A surface that mixes exposed nonpolar side chains with charged ones poses a double problem, since a binder must cover the former without stranding the latter away from water. The site considered here, on a DUF5615 domain-containing protein from Pseudomonadota, was of this kind: leucines, alanines and valines lay among arginines and acidic residues on helices, strands and loops. The binder was a nanobody (VHH), numbered sequentially along its chain. All structures and changes in binding were predicted computationally, and none was confirmed by measurement.

Target sequence: MKPALLVNENFPVPSLRRLRDAGLTVESVQEIMPGASDTAVMAHARQHRLWVVTFDRDYGELVFARGEPAPPAIVYLRQEAYPPARPAELILALLDEPERIAGKFVTVTQRSVRVRDLPAQQKSP

Starting nanobody: QVQLQESGGGLVQAGGSLRLSCAASGNLGRILEMGWYRQAPGKERELVAGIFSDGITNYADSVKGRFTISRDNAKNTVYLQMNSLKPEDTAVYYCAVFTIDVGDSIVFYDYWGQGTQVTVSS

Here is the predicted structure of the unmutated complex.
Amino acid sequence: MKPALLVNENFPVPSLRRLRDAGLTVESVQEIMPGASDTAVMAHARQHRLWVVTFDRDYGELVFARGEPAPPAIVYLRQEAYPPARPAELILALLDEPERIAGKFVTVTQRSVRVRDLPAQQKSP
Amino acid sequence: QVQLQESGGGLVQAGGSLRLSCAASGNLGRILEMGWYRQAPGKERELVAGIFSDGITNYADSVKGRFTISRDNAKNTVYLQMNSLKPEDTAVYYCAVFTIDVGDSIVFYDYWGQGTQVTVSS
Repeated sequence: MKPALLVNENFPVPSLRRLRDAGLTVESVQEIMPGASDTAVMAHARQHRLWVVTFDRDYGELVFARGEPAPPAIVYLRQEAYPPARPAELILALLDEPERIAGKFVTVTQRSVRVRDLPAQQKSP
Repeated sequence: QVQLQESGGGLVQAGGSLRLSCAASGNLGRILEMGWYRQAPGKERELVAGIFSDGITNYADSVKGRFTISRDNAKNTVYLQMNSLKPEDTAVYYCAVFTIDVGDSIVFYDYWGQGTQVTVSS
């Protein structure tokens, strides 16, 4: 079963449409929580078990350097310019094997994908 | 190795039609998208039309209703039917193929043809 996604505010509309047309459940920060902080976006994704898709490098700093609790997965698209539908094709291709992405911080560059374990979550009392 | 063989460009009067073809061969991996980009002198390369592996198409606004992209999956060939051509369509048209290779690591590839000139005279 494919995961549900939360695409961040700058995600291109043609890609959002493409993902939804492919049958994925996709929430958009621009649609449901415009202007929300990265911390609020991550909290929403954790609560609703959404995989975060973002162009924003700050998500890595939040989970790795600042210890913010992570959502189930983060996909960081690190390319400066994509054709508008290319982000959707990257995501759809990655989701053919979702086990490679679950629990990971995934960085997608122009030609390759780096995969890093998300930090273990600290249990609350 | 991957090869893209483009054909169909040329000179045509405004209002005319051309059909571009691009045959992809070699060890392509899994094709995610095939399409056409164009570049006019002094301008950046821009998407004209793309067709995804599931058959869904994507067009630049400037060509919608005039251009049609299609694909022959058996031949790994993509076509661009260009109707109602305008002088502003004059450009070098490039075939592009976007692929994924999934092994121990995941790698994406963009392959580009050498381009074919389309010139639309008024």

In the starting model, binder CDR3 residues Ile106 and Phe108 paired their backbones with target Val113 and Arg111, respectively, while their side chains covered a nonpolar patch that included target Leu90, Ala93 and Leu94. Binder Arg30, Asp54 and Asp110 formed salt bridges with target Asp96, Arg18 and Arg86, respectively. Each step introduced substitutions into the incumbent, the best design up to that point, which was retained unless the variant surpassed it.

In step 1, F52L and V107R together produced looser predicted binding than the incumbent. Binder Phe52, in CDR2, had lain against target Arg18 and Glu89, whereas Val107, in CDR3, had only grazed target Arg111 and Ser112. The variant could not be placed with confidence. Loss of the flat ring or a new positive charge beside target Arg111 could each have been responsible.

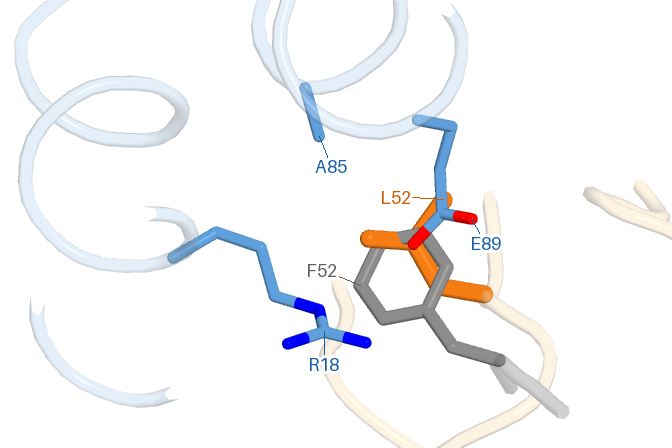
Binder substitution F52L near target Arg18, Ala85 and Glu89, with the old side chain gray, the new one orange and target residues blue. Throughout, dashed lines are the polar contacts of just the one model drawn; the text follows the consensus of the predictions, so the two can differ.

With S105N and F108M in step 2, computed binding went down. In CDR3, Ser105 had made marginal contact with target Arg100, but Phe108 had packed against target Leu90, Ala93, Leu94, Val108 and Val113. No reliable pose emerged. A flexible methionine may have filled this patch less well than a rigid ring, although its effect was not separated from that of S105N.

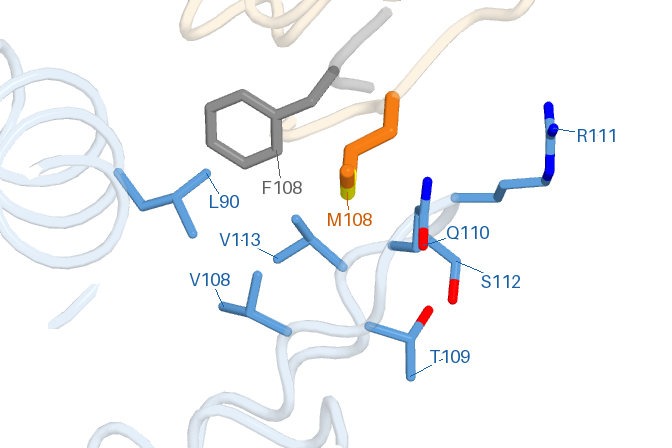
Binder substitution F108M beside target Leu90 and the segment from Val108 to Val113.

Following L32F, E33A and F98W in step 3, predicted affinity decreased relative to the incumbent. In CDR1, Leu32 had rested on target Ala93 and Glu33 had skimmed target Arg86; in CDR3, Phe98 had packed against target Arg86 and Leu90. The variant's placement was uncertain. Enlarging both nonpolar side chains may have crowded the helix, and removing an acid near an arginine may also have mattered.

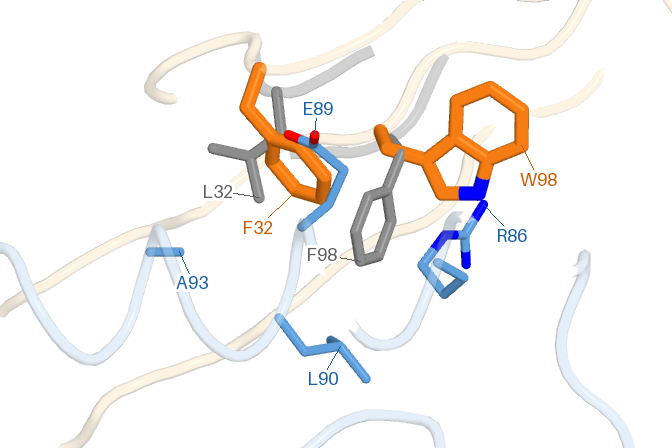
Binder substitutions F98W and L32F, laid onto the earlier design's pose, with target Arg86, Glu89, Leu90 and Ala93.

Step 4 combined R30H, F98Q and D110Q and gave looser modelled binding. These substitutions removed the charges that had paired with target Asp96 and Arg86, and replaced the ring over target Leu90 with a polar amide. No dependable complex was obtained, and any of these losses might have accounted for the decline.

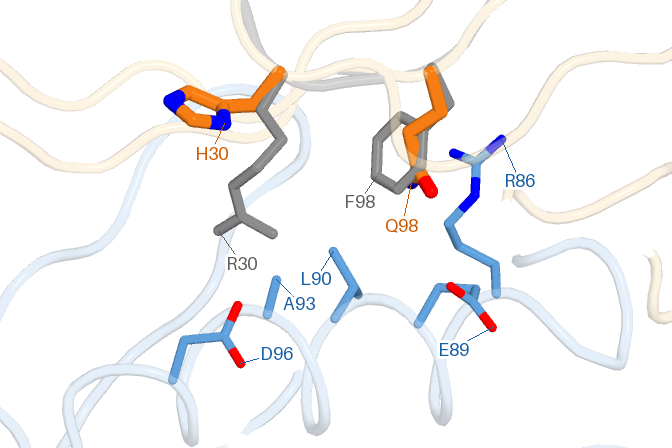
Binder substitutions R30H and F98Q, superimposed on the earlier design's pose, with target Arg86, Glu89, Leu90, Ala93 and Asp96.

When F52K, N58M and G103W were introduced in step 5, predicted binding fell. In CDR2, lysine replaced the ring beside target Arg18 and Glu89, and methionine replaced an asparagine that had just reached target Ala85. In CDR3, Gly103 had hydrogen-bonded through its backbone to target Arg100. The new geometry was unresolved, leaving repulsion from target Arg18 and strain in the loop as possible causes.

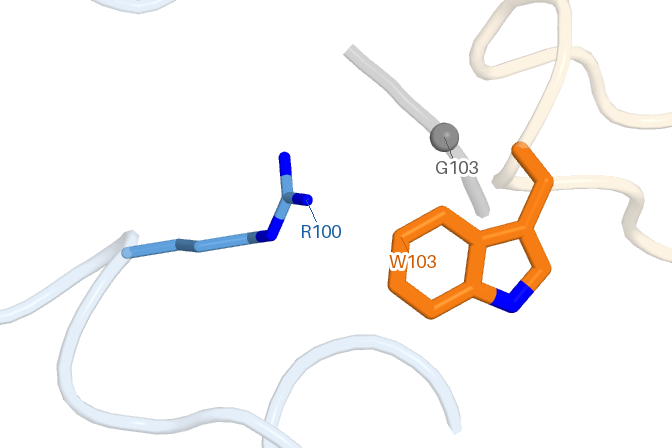
Binder substitution G103W, placed on the earlier design's pose, near target Arg100.

After F52Y, N58Y and V102T in step 6, computed affinity increased greatly, and the variant became the incumbent. Binder Tyr52 packed against target Arg18 and Glu89 as phenylalanine had, while adding a hydroxyl plausibly suited to such charged neighbours. Binder Tyr58 made no persistent target contact, and Thr102, in CDR3, remained at the fringe of target Glu97 and Arg100. Elsewhere, framework residue Leu47 gained a backbone hydrogen bond to target Tyr82, suggesting that the nanobody had settled differently. The local contacts did not explain so large a gain, and no single substitution could be credited.

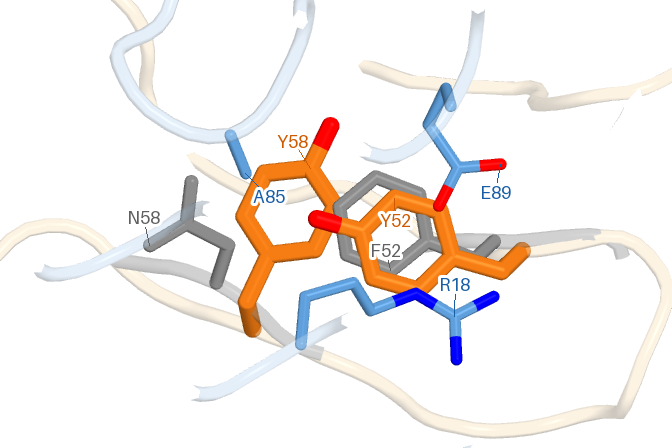
Binder substitutions F52Y and N58Y with target Arg18, Ala85 and Glu89.

In step 7, F98D, V107D and D110N, all in CDR3, produced far looser predicted binding than the new incumbent. Binder Phe98 had covered target Arg86 and Leu90, Val107 had brushed target Arg111, and Asp110 had paired with target Arg86. The variant had no well-defined pose. Acids introduced near these arginines evidently did not compensate, perhaps because one put a charge against a leucine while the existing salt bridge was given up.

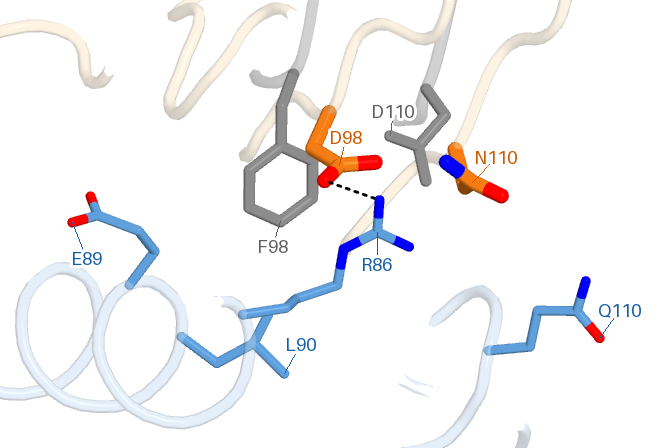
Binder substitutions F98D and D110N with target Arg86, Glu89, Leu90 and Gln110.

With V107T alone in step 8, modelled binding went up, and the substitution was carried forward. Where valine had made only glancing contact with target Arg111, threonine packed against it. Threonine retains the branched shape that suits an extended backbone, and its hydroxyl was presumably more compatible with an arginine than the methyl it replaced, although no new hydrogen bond was identified.

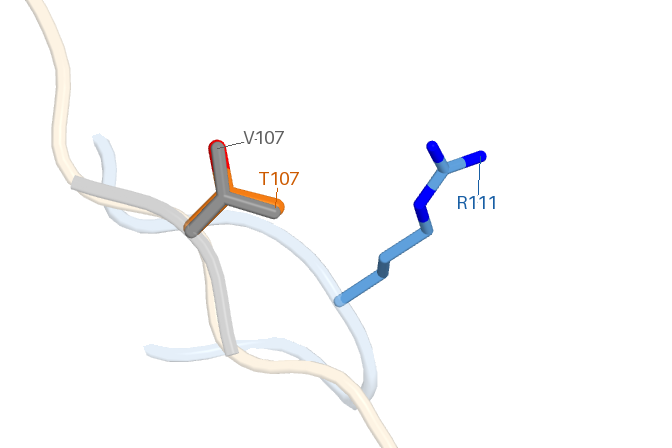
Binder substitution V107T beside target Arg111.

Following G103N and F108R in step 9, predicted affinity decreased sharply. Binder Gly103 had bonded to target Arg100, and Phe108 had occupied the nonpolar patch around target Leu90 and Val113. A binding mode could not be assigned confidently. Burying arginine among these side chains would be expected to be costly, but the simultaneous loss of glycine prevented firm attribution.

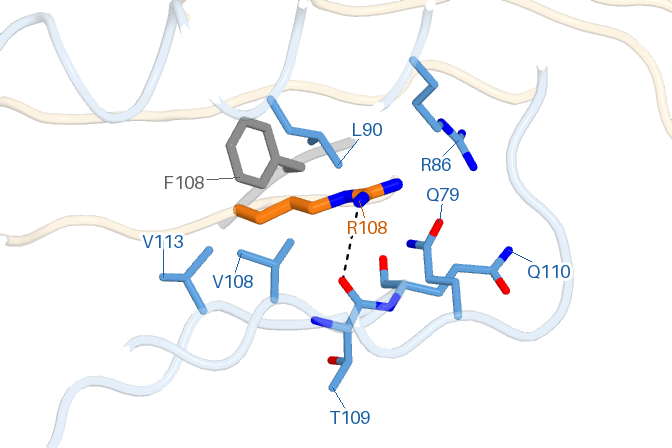
Binder substitution F108R among target Gln79, Arg86, Leu90, Val108, Thr109, Gln110 and Val113.

Step 10 introduced only D104G, which gave much looser computed binding. This CDR3 position formed a backbone hydrogen bond to target Arg100 both before and after, so the contacts did not account for the result. Glycine may have made the loop too flexible, or removed a longer-range attraction between the acid and the arginine.

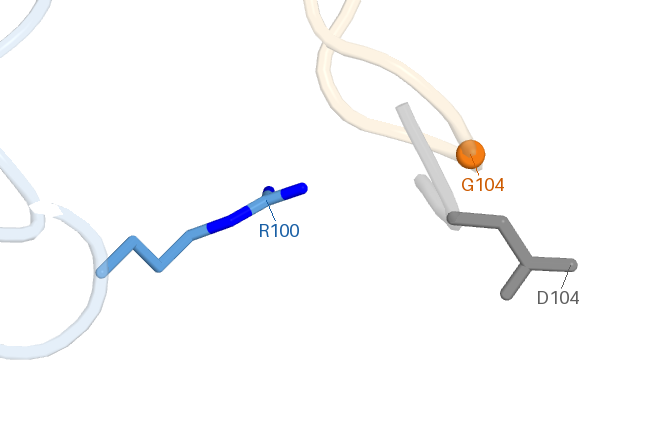
Binder substitution D104G near target Arg100.

With I56E and I106Y in step 11, predicted binding dropped steeply. Binder Ile56, in CDR2, had lain at the edge of target Arg18. In the incumbent, binder Ile106 packed against target Leu94, Arg100 and Val113 and shared backbone hydrogen bonding with Val113. No trustworthy pose was found. Tyrosine may have been too large for this space, though a contribution from the new glutamate could not be excluded.

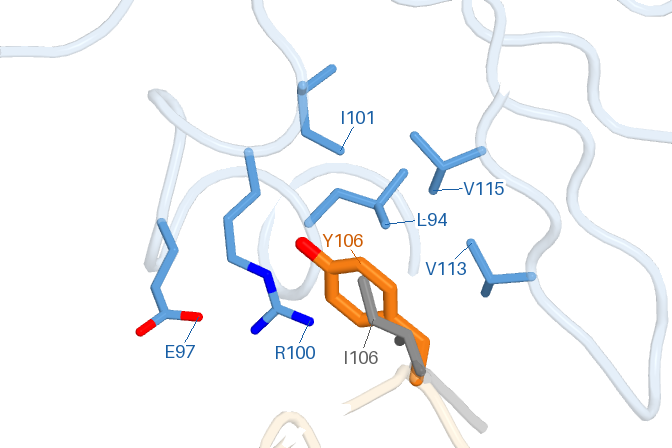
Binder substitution I106Y among target Leu94, Glu97, Arg100, Ile101, Val113 and Val115.

After D104E in step 12, expected affinity was approximately maintained, and the incumbent kept Asp104. The backbone hydrogen bond to target Arg100 again persisted. Since glutamate was tolerated and glycine was not, the position appeared to need either a negative charge or the restraint of a non-glycine backbone, with exact side-chain length mattering little.

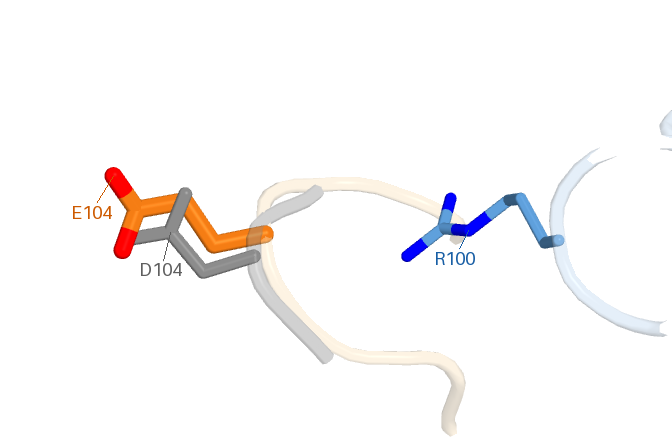
Binder substitution D104E near target Arg100.

In step 13, Y109H produced far looser predicted binding than the incumbent. Binder Tyr109, in CDR3, had touched target Arg111 only lightly, and histidine kept no steady contact. The backbone hydrogen bond between binder Leu47 and target Tyr82 also disappeared. This distant loss suggested that the tyrosine supported the loop's shape or the nanobody's orientation, a role that its own target contact did not reveal.

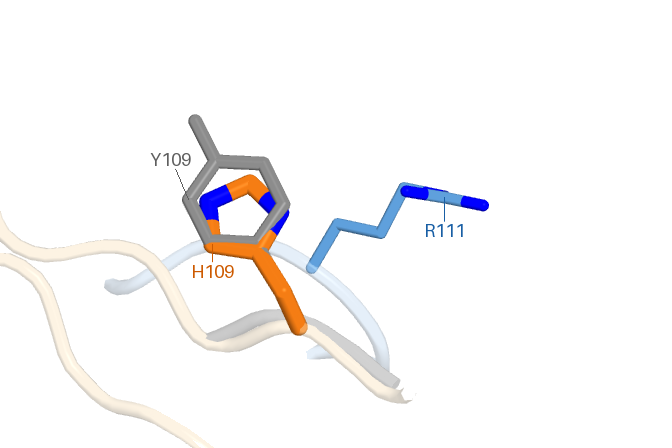
Binder substitution Y109H near target Arg111.

With G103Q in step 14, computed binding went down. The backbone hydrogen bond from binder Gly103 to target Arg100 was lost, and glutamine found no lasting contact in its place. Glycine can adopt backbone angles that other residues resist, and the loop may have required these to reach the arginine. The variants bearing tryptophan or asparagine here were consistent with this inference.

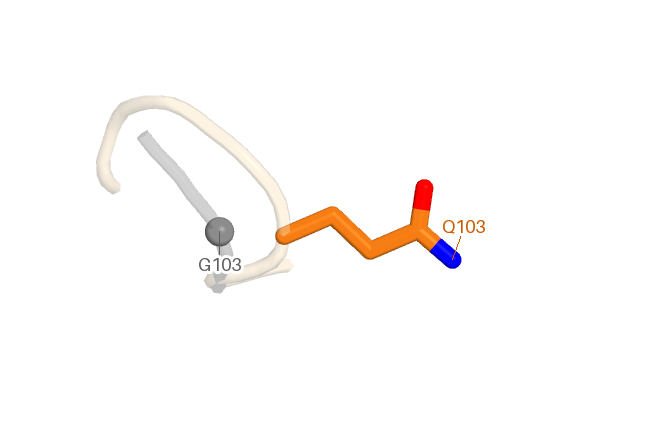
Binder substitution G103Q, with no target residue close enough to be drawn.

Following I56Q and I100V in step 15, predicted affinity increased, and both substitutions were adopted. Binder Gln56 lightly contacted target Asp21 as well as Arg18. Binder Val100, in CDR3, lost the packing that isoleucine had made on target Ala93, and binder Phe108 no longer packed against target Leu94. A neutral amide may have suited the oppositely charged pair better than isoleucine did, but the substitutions were not separated, and the contacts, which mostly showed losses, did not explain the gain.

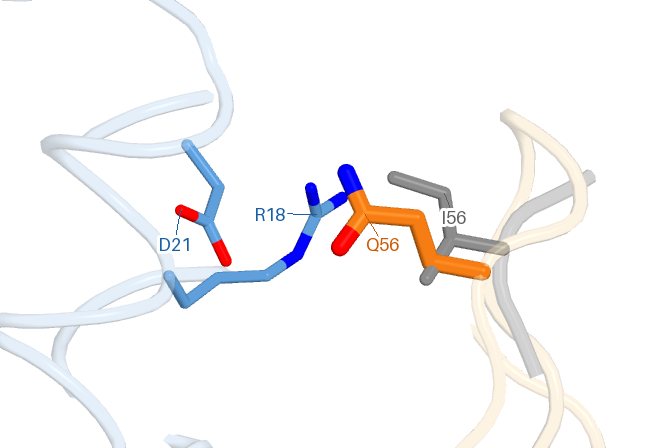
Binder substitution I56Q near target Arg18 and Asp21.

The best design overall carried F52Y, I56Q, N58Y, I100V, V102T and V107T. It was predicted to bind far more tightly than the starting nanobody, through a confidently modelled interface in which framework residues Tyr37 and Leu47 also packed against target Pro83.

Final nanobody: QVQLQESGGGLVQAGGSLRLSCAASGNLGRILEMGWYRQAPGKERELVAGIYSDGQTYYADSVKGRFTISRDNAKNTVYLQMNSLKPEDTAVYYCAVFTVDTGDSITFYDYWGQGTQVTVSS

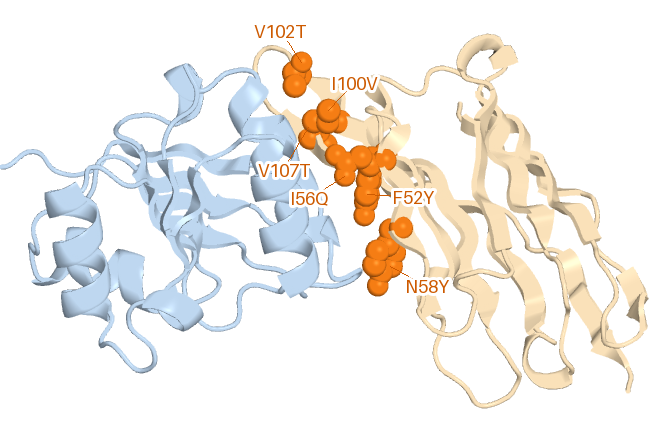
The whole final complex, with the target pale blue, the binder pale orange and side chains that differ from the start shown as orange spheres.

For this target, the predictions favored a CDR3 that paired its backbone with target Arg111 and Val113 and covered the nonpolar patch with binder Phe98, Ile106 and Phe108, assisted by Leu32 from CDR1. Around this core they favored retaining binder Arg30, Asp54 and Asp110 opposite target Asp96, Arg18 and Arg86, and an aromatic ring at binder position 52 against target Arg18 and Glu89. Variants that resized the core side chains, made them polar or removed salt bridges all fared worse, although each carried several substitutions. The single substitutions gave firmer guidance on the binder: glycine at 103, an acid at 104, threonine at 107 and tyrosine at 109. The predictions argued against glutamine at 103, glycine at 104 and histidine at 109, and the improved designs all left the nonpolar core residues intact while placing neutral polar groups at the charged rim.